# Editing an antibody against a cyanobacterial acyl carrier protein

The antibody Fv covered a largely helical surface of its target, an acyl carrier protein from Cyanobacteriota, where acidic side chains lay beside exposed methionines and a leucine. All structures and binding changes described here were computed, not measured.

Target: MNTFESIQNTIYDVILMVIPYIEPEELQEDTDIFSLGLDSVNAMRLILHLQTEFGIGFGTADINFENFKTIANIARTVEQKVMLEMVSV

Starting design: VH: EVKLVESGGGLVQPGGSLKLSCATSGFNVGDHKMYWVRQNSEKRLEWVAFIMDIGDRKFYADIVKGRFTISRDNAKNTLYLQMSRLKSEDTAMYYCTRYSRYSSSSSGRLVYRYDWGQGTLVTVSA VL: DIQMTQTTSSLSASLGDRVTISCRASQDIFDLLNWYQQKPDGTVKLLIFYASNLLSGVPSRFSGSGSGTDYSLTISNLEQEDIATYFCQQYVNKSATFGGGTKLEIL

Folding the sequences together gives this model.
Amino acid sequence: MNTFESIQNTIYDVILMVIPYIEPEELQEDTDIFSLGLDSVNAMRLILHLQTEFGIGFGTADINFENFKTIANIARTVEQKVMLEMVSV
Amino acid sequence: EVKLVESGGGLVQPGGSLKLSCATSGFNVGDHKMYWVRQNSEKRLEWVAFIMDIGDRKFYADIVKGRFTISRDNAKNTLYLQMSRLKSEDTAMYYCTRYSRYSSSSSGRLVYRYDWGQGTLVTVSA
Amino acid sequence: DIQMTQTTSSLSASLGDRVTISCRASQDIFDLLNWYQQKPDGTVKLLIFYASNLLSGVPSRFSGSGSGTDYSLTISNLEQEDIATYFCQQYVNKSATFGGGTKLEIL
């Protein structure tokens, strides 16, 4: 399992925890998670969990509908943030 | 069976140094977030440092930043904490912990695990 | 910096009792809260994560509740093995602050 796939799996697990009424089979890497009923409170919880799980900080430019629309988009954003933090250290 | 065994604690003078080791077995130390957590004589717990499973990134509590270094040797399956410029407030039991997370195959439910060692005592006293 | 307060440092109860241990955060932590059990021998276990999610293998008599700044761990039908110190911890940010602990003793 490659790093990007590992990131996707982690995001999948966190989404199912934060939005417990989603059935696992409803959620795929390209599923629009806002269409599954992600509200602003649960979106904040998702963001905070992801920051802790990956040891990253999302800035205001990172937090938008397009970046958080799907697992694949979130994973891409996470991967970019992880790489930026490795370079700046 | 997952095991974490800390060692390297002892009595040290203020300003001194110690290197703690956490020998692990039953998993690959490089595949998990690994933490050092300490508990002082008042039984207060605080995390000290951790190293990520992705990118080998290292994080430190503000009170130890610049003085402590976390590292791991994947070939020896060992986590380390290098402590320098020790102060009396660093006196504590130091625990090595492993974070892991699984999706249950039977329910799809998230299963979290935190495995703790037995600890090694560091005493900083004149 | 997020302060975690467990105002009750020690609590005594009888076998079979229901006890509630409180934890207060200095700001909203959005349910990102763990509960740990430390046995008298020093052994530490995670009981609950995300405020109310019980870890596999933890007895169902343990439950977590709360939101915002106020959280609780409830132990129903208290048993001898529940003699321990219980800690809350926020994981909203890297400071990952623990509460001061609540020691549970059985009369």
């Amino acid at each position: 399992m490659n790093t990007f796939e590992s990131i996707q799996n982690t995001i999948y697990d966190v989404i199912l925890m934060v939005i417990p009424y989603i059935e696992p089979e409803e959620l795929q890497e390209d599923t629009d998670i806002f269409s599954l009923g992600l509200d602003s409170v649960n979106a904040m919880r998702l963001i905070l969990h992801l920051q802790t799980e990956f040891g990253i900080g999302f800035g205001t430019a990172d937090i938008n509908f397009e970046n958080f629309k799907t697992i694949a988009n979130i994973a891409r954003t996470v991967e970019q943030k992880v790489m930026l933090e490795m370079v700046s250290v | 069976e997952v095991k974490l065994v800390e060692s390297g604690g002892g009595l040290v003078q203020p300003g001194g140094s110690l290197k703690l080791s956490c020998a692990t077995s039953g998993f690959n130390v490089g595949d998990h977030k690994m933490y050092w957590v300490r508990q002082n004589s008042e039984k207060r717990l605080e995390w000290v440092a951790f190293i990520m499973d992705i990118g080998d990134r290292k994080f430190y509590a503000d009170i130890v930043k610049g003085r402590f270094t976390i590292s791991r040797d994947n070939a020896k399956n060992t986590l380390y904490l290098q402590m320098s410029r020790l102060k009396s407030e660093d006196t504590a039991m130091y625990y090595c912990t492993r974070y892991s997370r699984y999706s249950s195959s039977s329910s799809g439910r998230l299963v979290y695990r935190y495995d703790w060692g037995q600890g090694t005592l560091v005493t900083v006293s004149a | 910096d997020i302060q975690m307060t467990q105002t009750t440092s020690s609590l005594s109860a009888s076998l079979g009792d229901r006890v509630t241990i409180s934890c207060r955060a200095s700001q909203d932590i959005f349910d990102l809260l763990n509960w740990y059990q430390q046995k008298p021998d020093g052994t530490v276990k995670l009981l609950i994560f995300y405020a109310s999610n019980l870890l596999s293998g933890v007895p169902s008599r343990f439950s977590g509740s709360g939101s915002g700044t106020d959280y609780s761990l409830t132990i129903s039908n208290l048993e001898q093995e529940d003699i321990a110190t219980y800690f809350c911890q926020q994981y909203v940010n890297k400071s990952a602050t623990f509460g001061g602990g609540t020691k549970l003793e059985i009369l």

Numbering runs sequentially along each chain. Antibody residues carry a VH or VL label; unlabelled residues belong to the target.

## 1. VH R57L and VL Y50V

VH Arg57, in CDR-H2, hydrogen-bonded to the Phe54 and Gly55 backbone, lay against Val82 and Met86, and paired with Glu85. VL Tyr50, in CDR-L2, touched Met17, Val18 and His49. The mutant was predicted to weaken binding greatly. It could not be placed reliably, perhaps because leucine lacks arginine's polar tip and valine lacks tyrosine's reach.

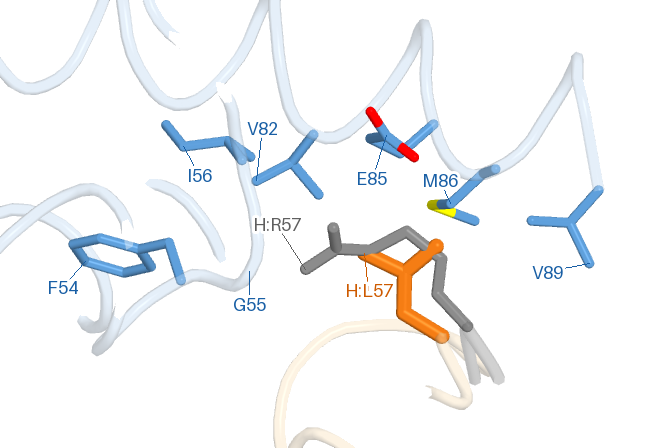
VH R57L near Phe54, Gly55 and Glu85, with the old side chain gray, the new one orange and target residues blue. Only one of the repeated predictions is pictured each time, with dashes for its possible hydrogen bonds; a bond that most other predictions lack is treated as absent in the text.

## 2. VH R57L and VH R101N

The same VH Arg57 edit accompanied one at VH Arg101, in CDR-H3, which hydrogen-bonded to Thr10 and formed salt bridges with Asp13 and Glu53. Predicted binding weakened sharply. No dependable pose emerged; removing both positive charges probably left the acidic surface poorly matched.

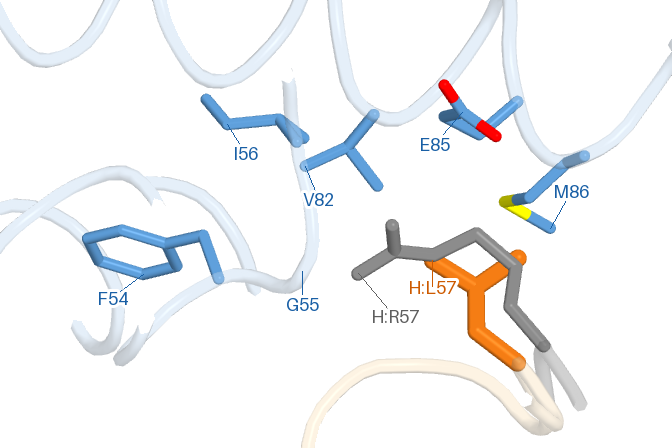
VH R57L near Phe54, Gly55, Glu85 and Met86.

## 3. VL Y91L and VL K94I

In CDR-L3, VL Tyr91 rested on His49 and Thr52, hydrogen-bonding to the former and, through its backbone, the latter. VL Lys94 had no stable partner. These edits were predicted to weaken binding. VL Leu91 kept only the backbone bond and VL Ile94 added nothing, suggesting that the ring was missed.

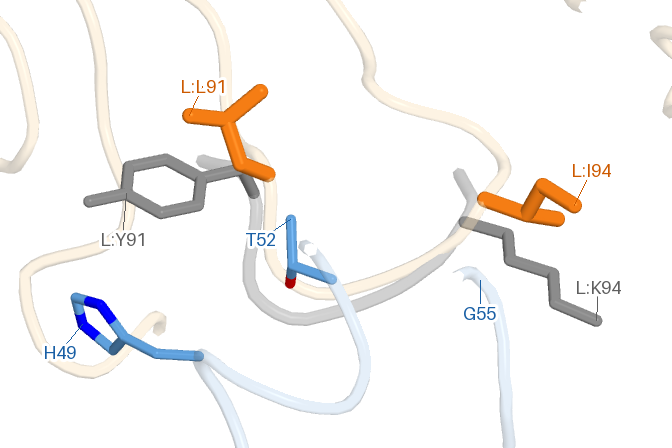
VL Y91L and K94I near His49, Thr52 and Gly55.

## 4. VL L32F and VL K94L

VL Leu32, in CDR-L1, touched Leu48 and His49, while VL Lys94 was unengaged. Weaker binding was predicted. VL Phe32 traded Leu48 for Met17 and Arg45, and VL Leu94 reached Thr52 and Gly55. However, VL Tyr50 and VL Tyr91 lost interactions with His49, so the added bulk may have disturbed its neighbours.

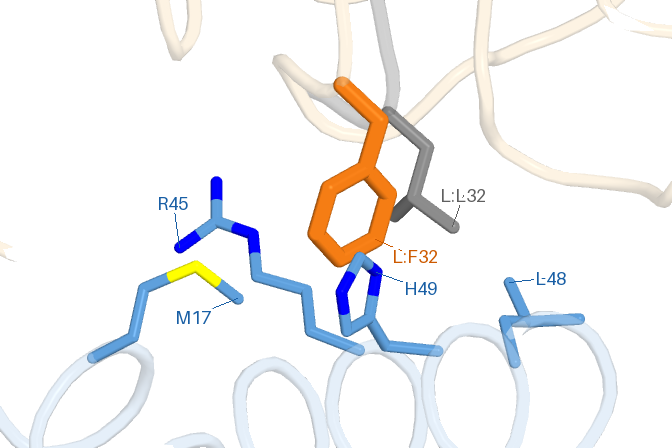
VL L32F among Met17, Arg45, Leu48 and His49.

## 5. VH G55L

VH Gly55, in CDR-H2, only grazed Met86. The edit left predicted binding essentially unchanged and was not kept. VH Leu55 settled against Met86, but this extra hydrophobic contact apparently offered little.

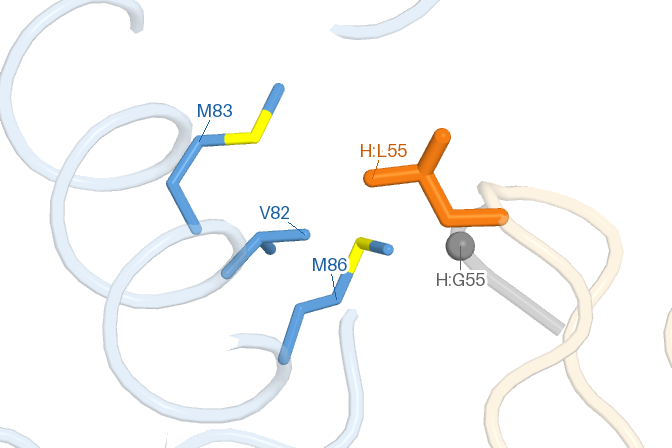
VH G55L near Val82, Met83 and Met86.

## 6. VH Y99K

VH Tyr99, in CDR-H3, lay against Glu53 and hydrogen-bonded to it. Lysine was predicted to weaken binding severely. The model found no reliable arrangement, suggesting that a flexible positive charge could not replace a rigidly positioned hydroxyl and ring.

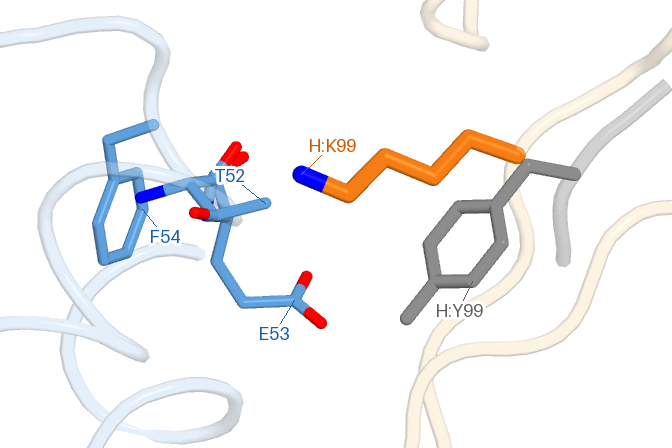
VH Y99K, overlaid on the earlier design's pose, near Thr52, Glu53 and Phe54.

## 7. VH Y112F and VL Y50I

VH Tyr112, in CDR-H3, touched Met17 and hydrogen-bonded to Glu53; VL Tyr50 spanned Met17, Val18 and His49. This pair was predicted to weaken binding. VH Phe112 gave up the Glu53 bond but reached His49, which lost interactions with VL Ile50, VL Leu32 and VL Tyr91. A looser VL grip on His49 was a plausible cause.

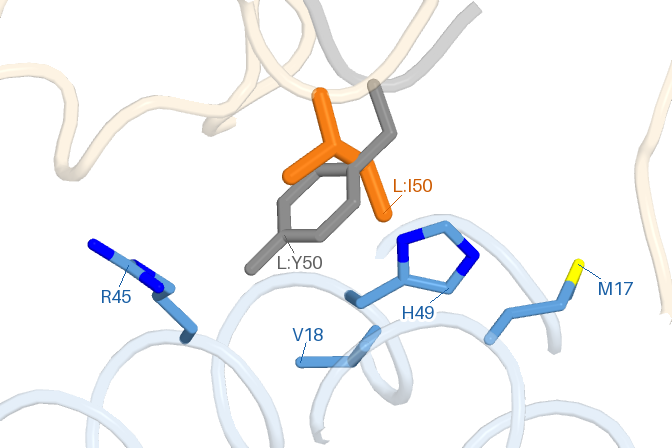
VL Y50I near Met17, Val18 and His49.

## 8. VH K33P and VL Y91F

VH Lys33, in CDR-H1, bound both the backbone and carboxylate of Glu53, while VL Tyr91 engaged His49 and Thr52. The prediction was a large weakening of binding. VL Phe91 preserved everything except the His49 hydrogen bond, whereas VH Pro33 made no lasting contact, making it the likelier cause.

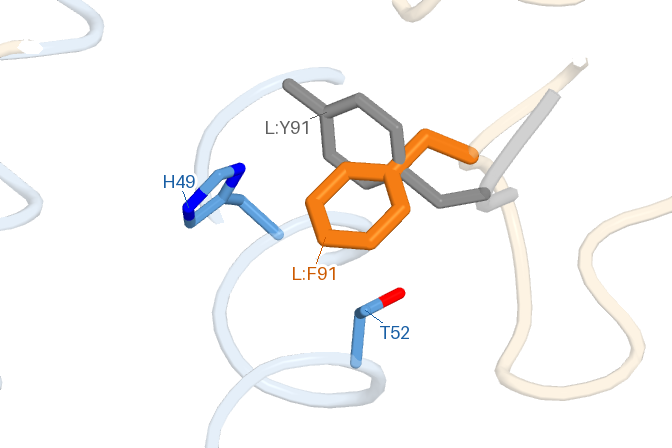
VL Y91F beside His49 and Thr52.

## 9. VH K33Y

Here VH Lys33, the partner of Glu53, was edited alone. Tyrosine was predicted to weaken binding markedly. No trustworthy pose resulted. As with proline, the likely problem was losing a slender side chain able to donate hydrogen bonds to the target's backbone.

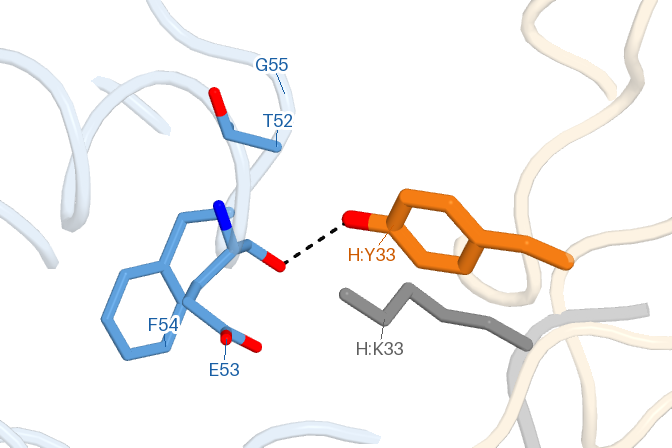
VH K33Y near Thr52, Glu53 and Phe54.

## 10. VH S103R and VL D31E

VH Ser103, in CDR-H3, scarcely reached Asp13, and VL Asp31, in CDR-L1, paired with Arg45. Predicted to strengthen binding, this mutant became the best design so far. VH Arg103 formed a salt bridge with Asp13, and VL Glu31 retained the one with Arg45. The new charge pair probably helped, though neither edit was tried alone.

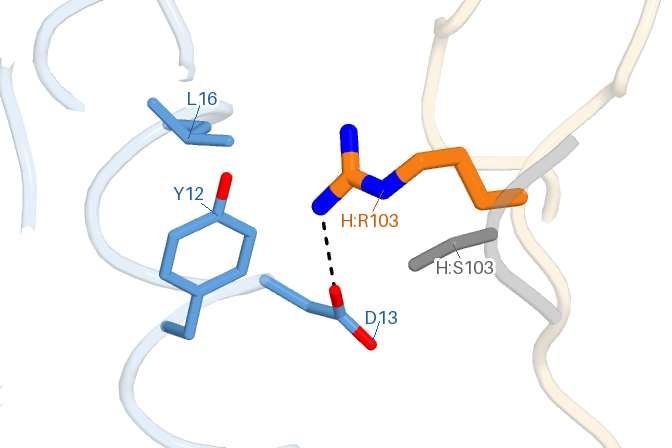
VH S103R near Tyr12, Asp13 and Leu16.

## 11. VH L110P

VH Leu110, in CDR-H3, rested on Asp13 and Met17. Proline was predicted to strengthen binding and was carried forward. It kept both contacts, while VH Arg101 and VH Arg103 closed against Asp13 and the latter bonded to the Asn9 backbone. Proline may have stiffened the loop favorably, outweighing the loss of VH Lys33's salt bridge.

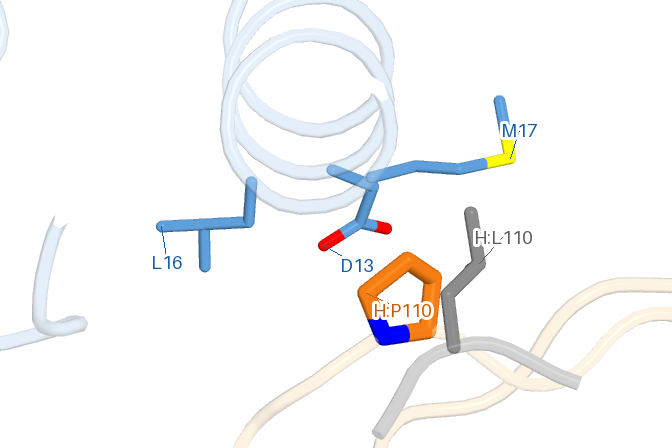
VH L110P beside Asp13, Leu16 and Met17.

## 12. VH R57G and VH R101E

VH Arg57 held the Phe54 and Gly55 backbone and Glu85; VH Arg101 engaged Thr10, Asp13 and Glu53. Binding was predicted to weaken drastically. VH Gly57 had no steady partner, and VH Glu101 brought negative charge close to Asp13 and Glu53, probably turning attraction into repulsion.

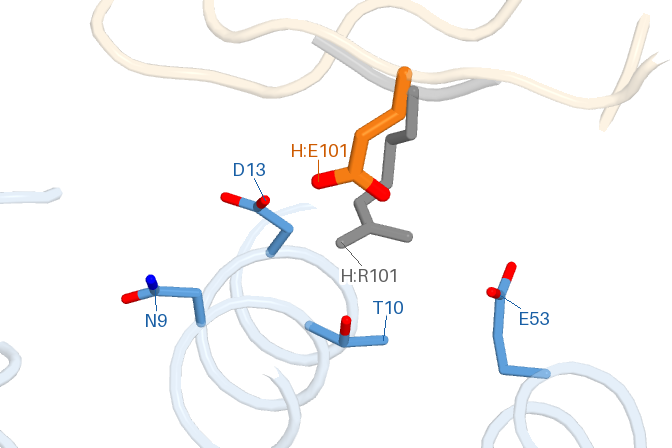
VH R101E near Thr10, Asp13 and Glu53.

## 13. VL L32I

VL Leu32 sat against Leu48 and His49. Isoleucine made no appreciable difference to predicted binding, so leucine stayed. Both contacts survived, as might be expected from an aliphatic side chain of equal size.

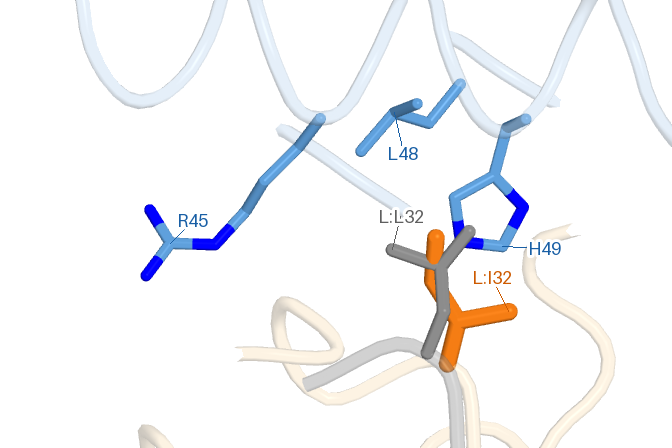
VL L32I near Arg45, Leu48 and His49.

## 14. VH Y99T and VL Y50L

VH Tyr99 bonded to Glu53, and VL Tyr50 covered Met17, Val18 and His49. Together the edits were predicted to weaken binding. VH Thr99 lost touch with the target and VL Leu50 retained only Val18. Both were probably too short, and new contacts from VH Arg109 and VH Tyr112 did not compensate.

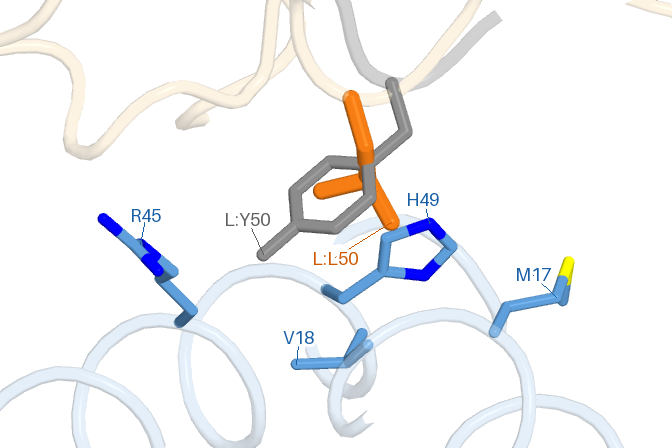
VL Y50L near Met17, Val18 and His49.

## 15. VL F30Y and VL Y91V

VL Phe30, in CDR-L1, touched Met44 and Leu48, while VL Tyr91 lay over His49 and Thr52. The model predicted weaker binding. VL Tyr30 added contact with Arg45, but VL Val91, like leucine earlier, kept only its backbone bond to Thr52, again implicating the missing ring.

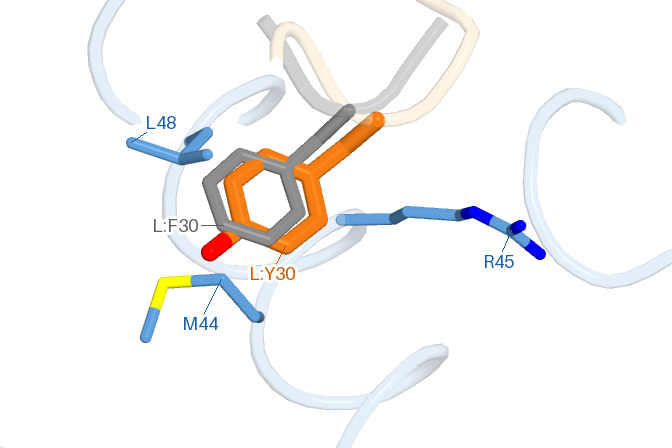
VL F30Y near Met44, Arg45 and Leu48.

## 16. VH Y112M and VL Y91W

By now VH Tyr112 touched only Met17, while VL Tyr91 still engaged His49 and Thr52. This mutant was predicted to strengthen binding and was kept. VH Met112 stayed on Met17, and VL Trp91 preserved the packing and backbone bond. VL Tyr50 took over hydrogen bonding to His49, and VH Pro110 reached Leu16. The broader ring may have helped, but the two edits were not separated.

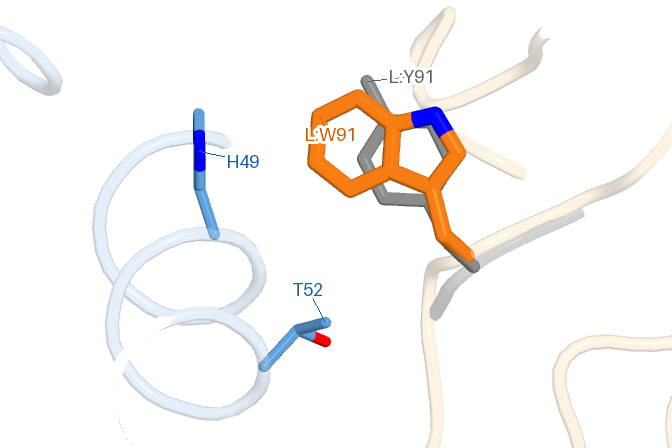
VL Y91W beside His49 and Thr52.

## The final design and the target's preferences

The best design overall combined VH S103R, L110P and Y112M with VL D31E and Y91W. It was predicted to bind far more strongly than the starting design, with a confidently modelled interface.

Final design: VH: EVKLVESGGGLVQPGGSLKLSCATSGFNVGDHKMYWVRQNSEKRLEWVAFIMDIGDRKFYADIVKGRFTISRDNAKNTLYLQMSRLKSEDTAMYYCTRYSRYRSSSSGRPVMRYDWGQGTLVTVSA VL: DIQMTQTTSSLSASLGDRVTISCRASQDIFELLNWYQQKPDGTVKLLIFYASNLLSGVPSRFSGSGSGTDYSLTISNLEQEDIATYFCQQWVNKSATFGGGTKLEIL

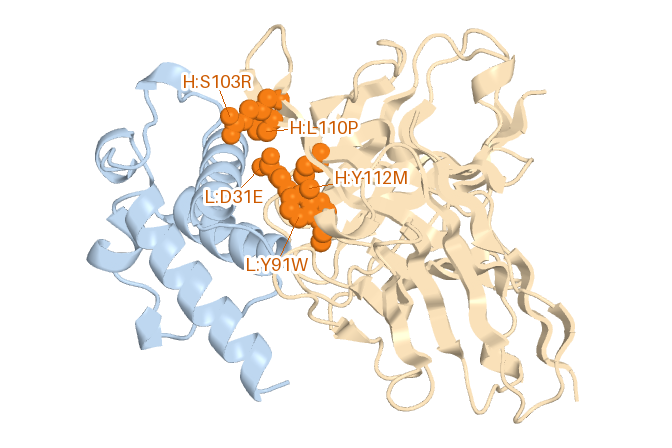
The final complex, with the target pale blue, the antibody pale orange and side chains that differ from the start as orange spheres.

The predictions favored matched charges: arginines at VH 101 and 103 facing Asp13, the former also reaching Glu53, and an acid at VL 31 facing Arg45. They also favored hydrogen-bond donors along the stretch from Thr52 to Gly55, supplied by VH Lys33, VH Arg57 and VH Tyr99.

Around Met17, Leu48 and His49, the preferred side chains were aromatic at VL 50 and 91, medium-sized and aliphatic at VL 32, and proline and methionine at VH 110 and 112. Several of these preferences rested on paired edits; the clearest single-edit evidence supported VH Lys33, VH Tyr99 and VH Pro110.

The predictions argued against placing an acid near Asp13 and Glu53, removing the donors that held the target's backbone, or exchanging the rings around His49 for smaller aliphatic side chains.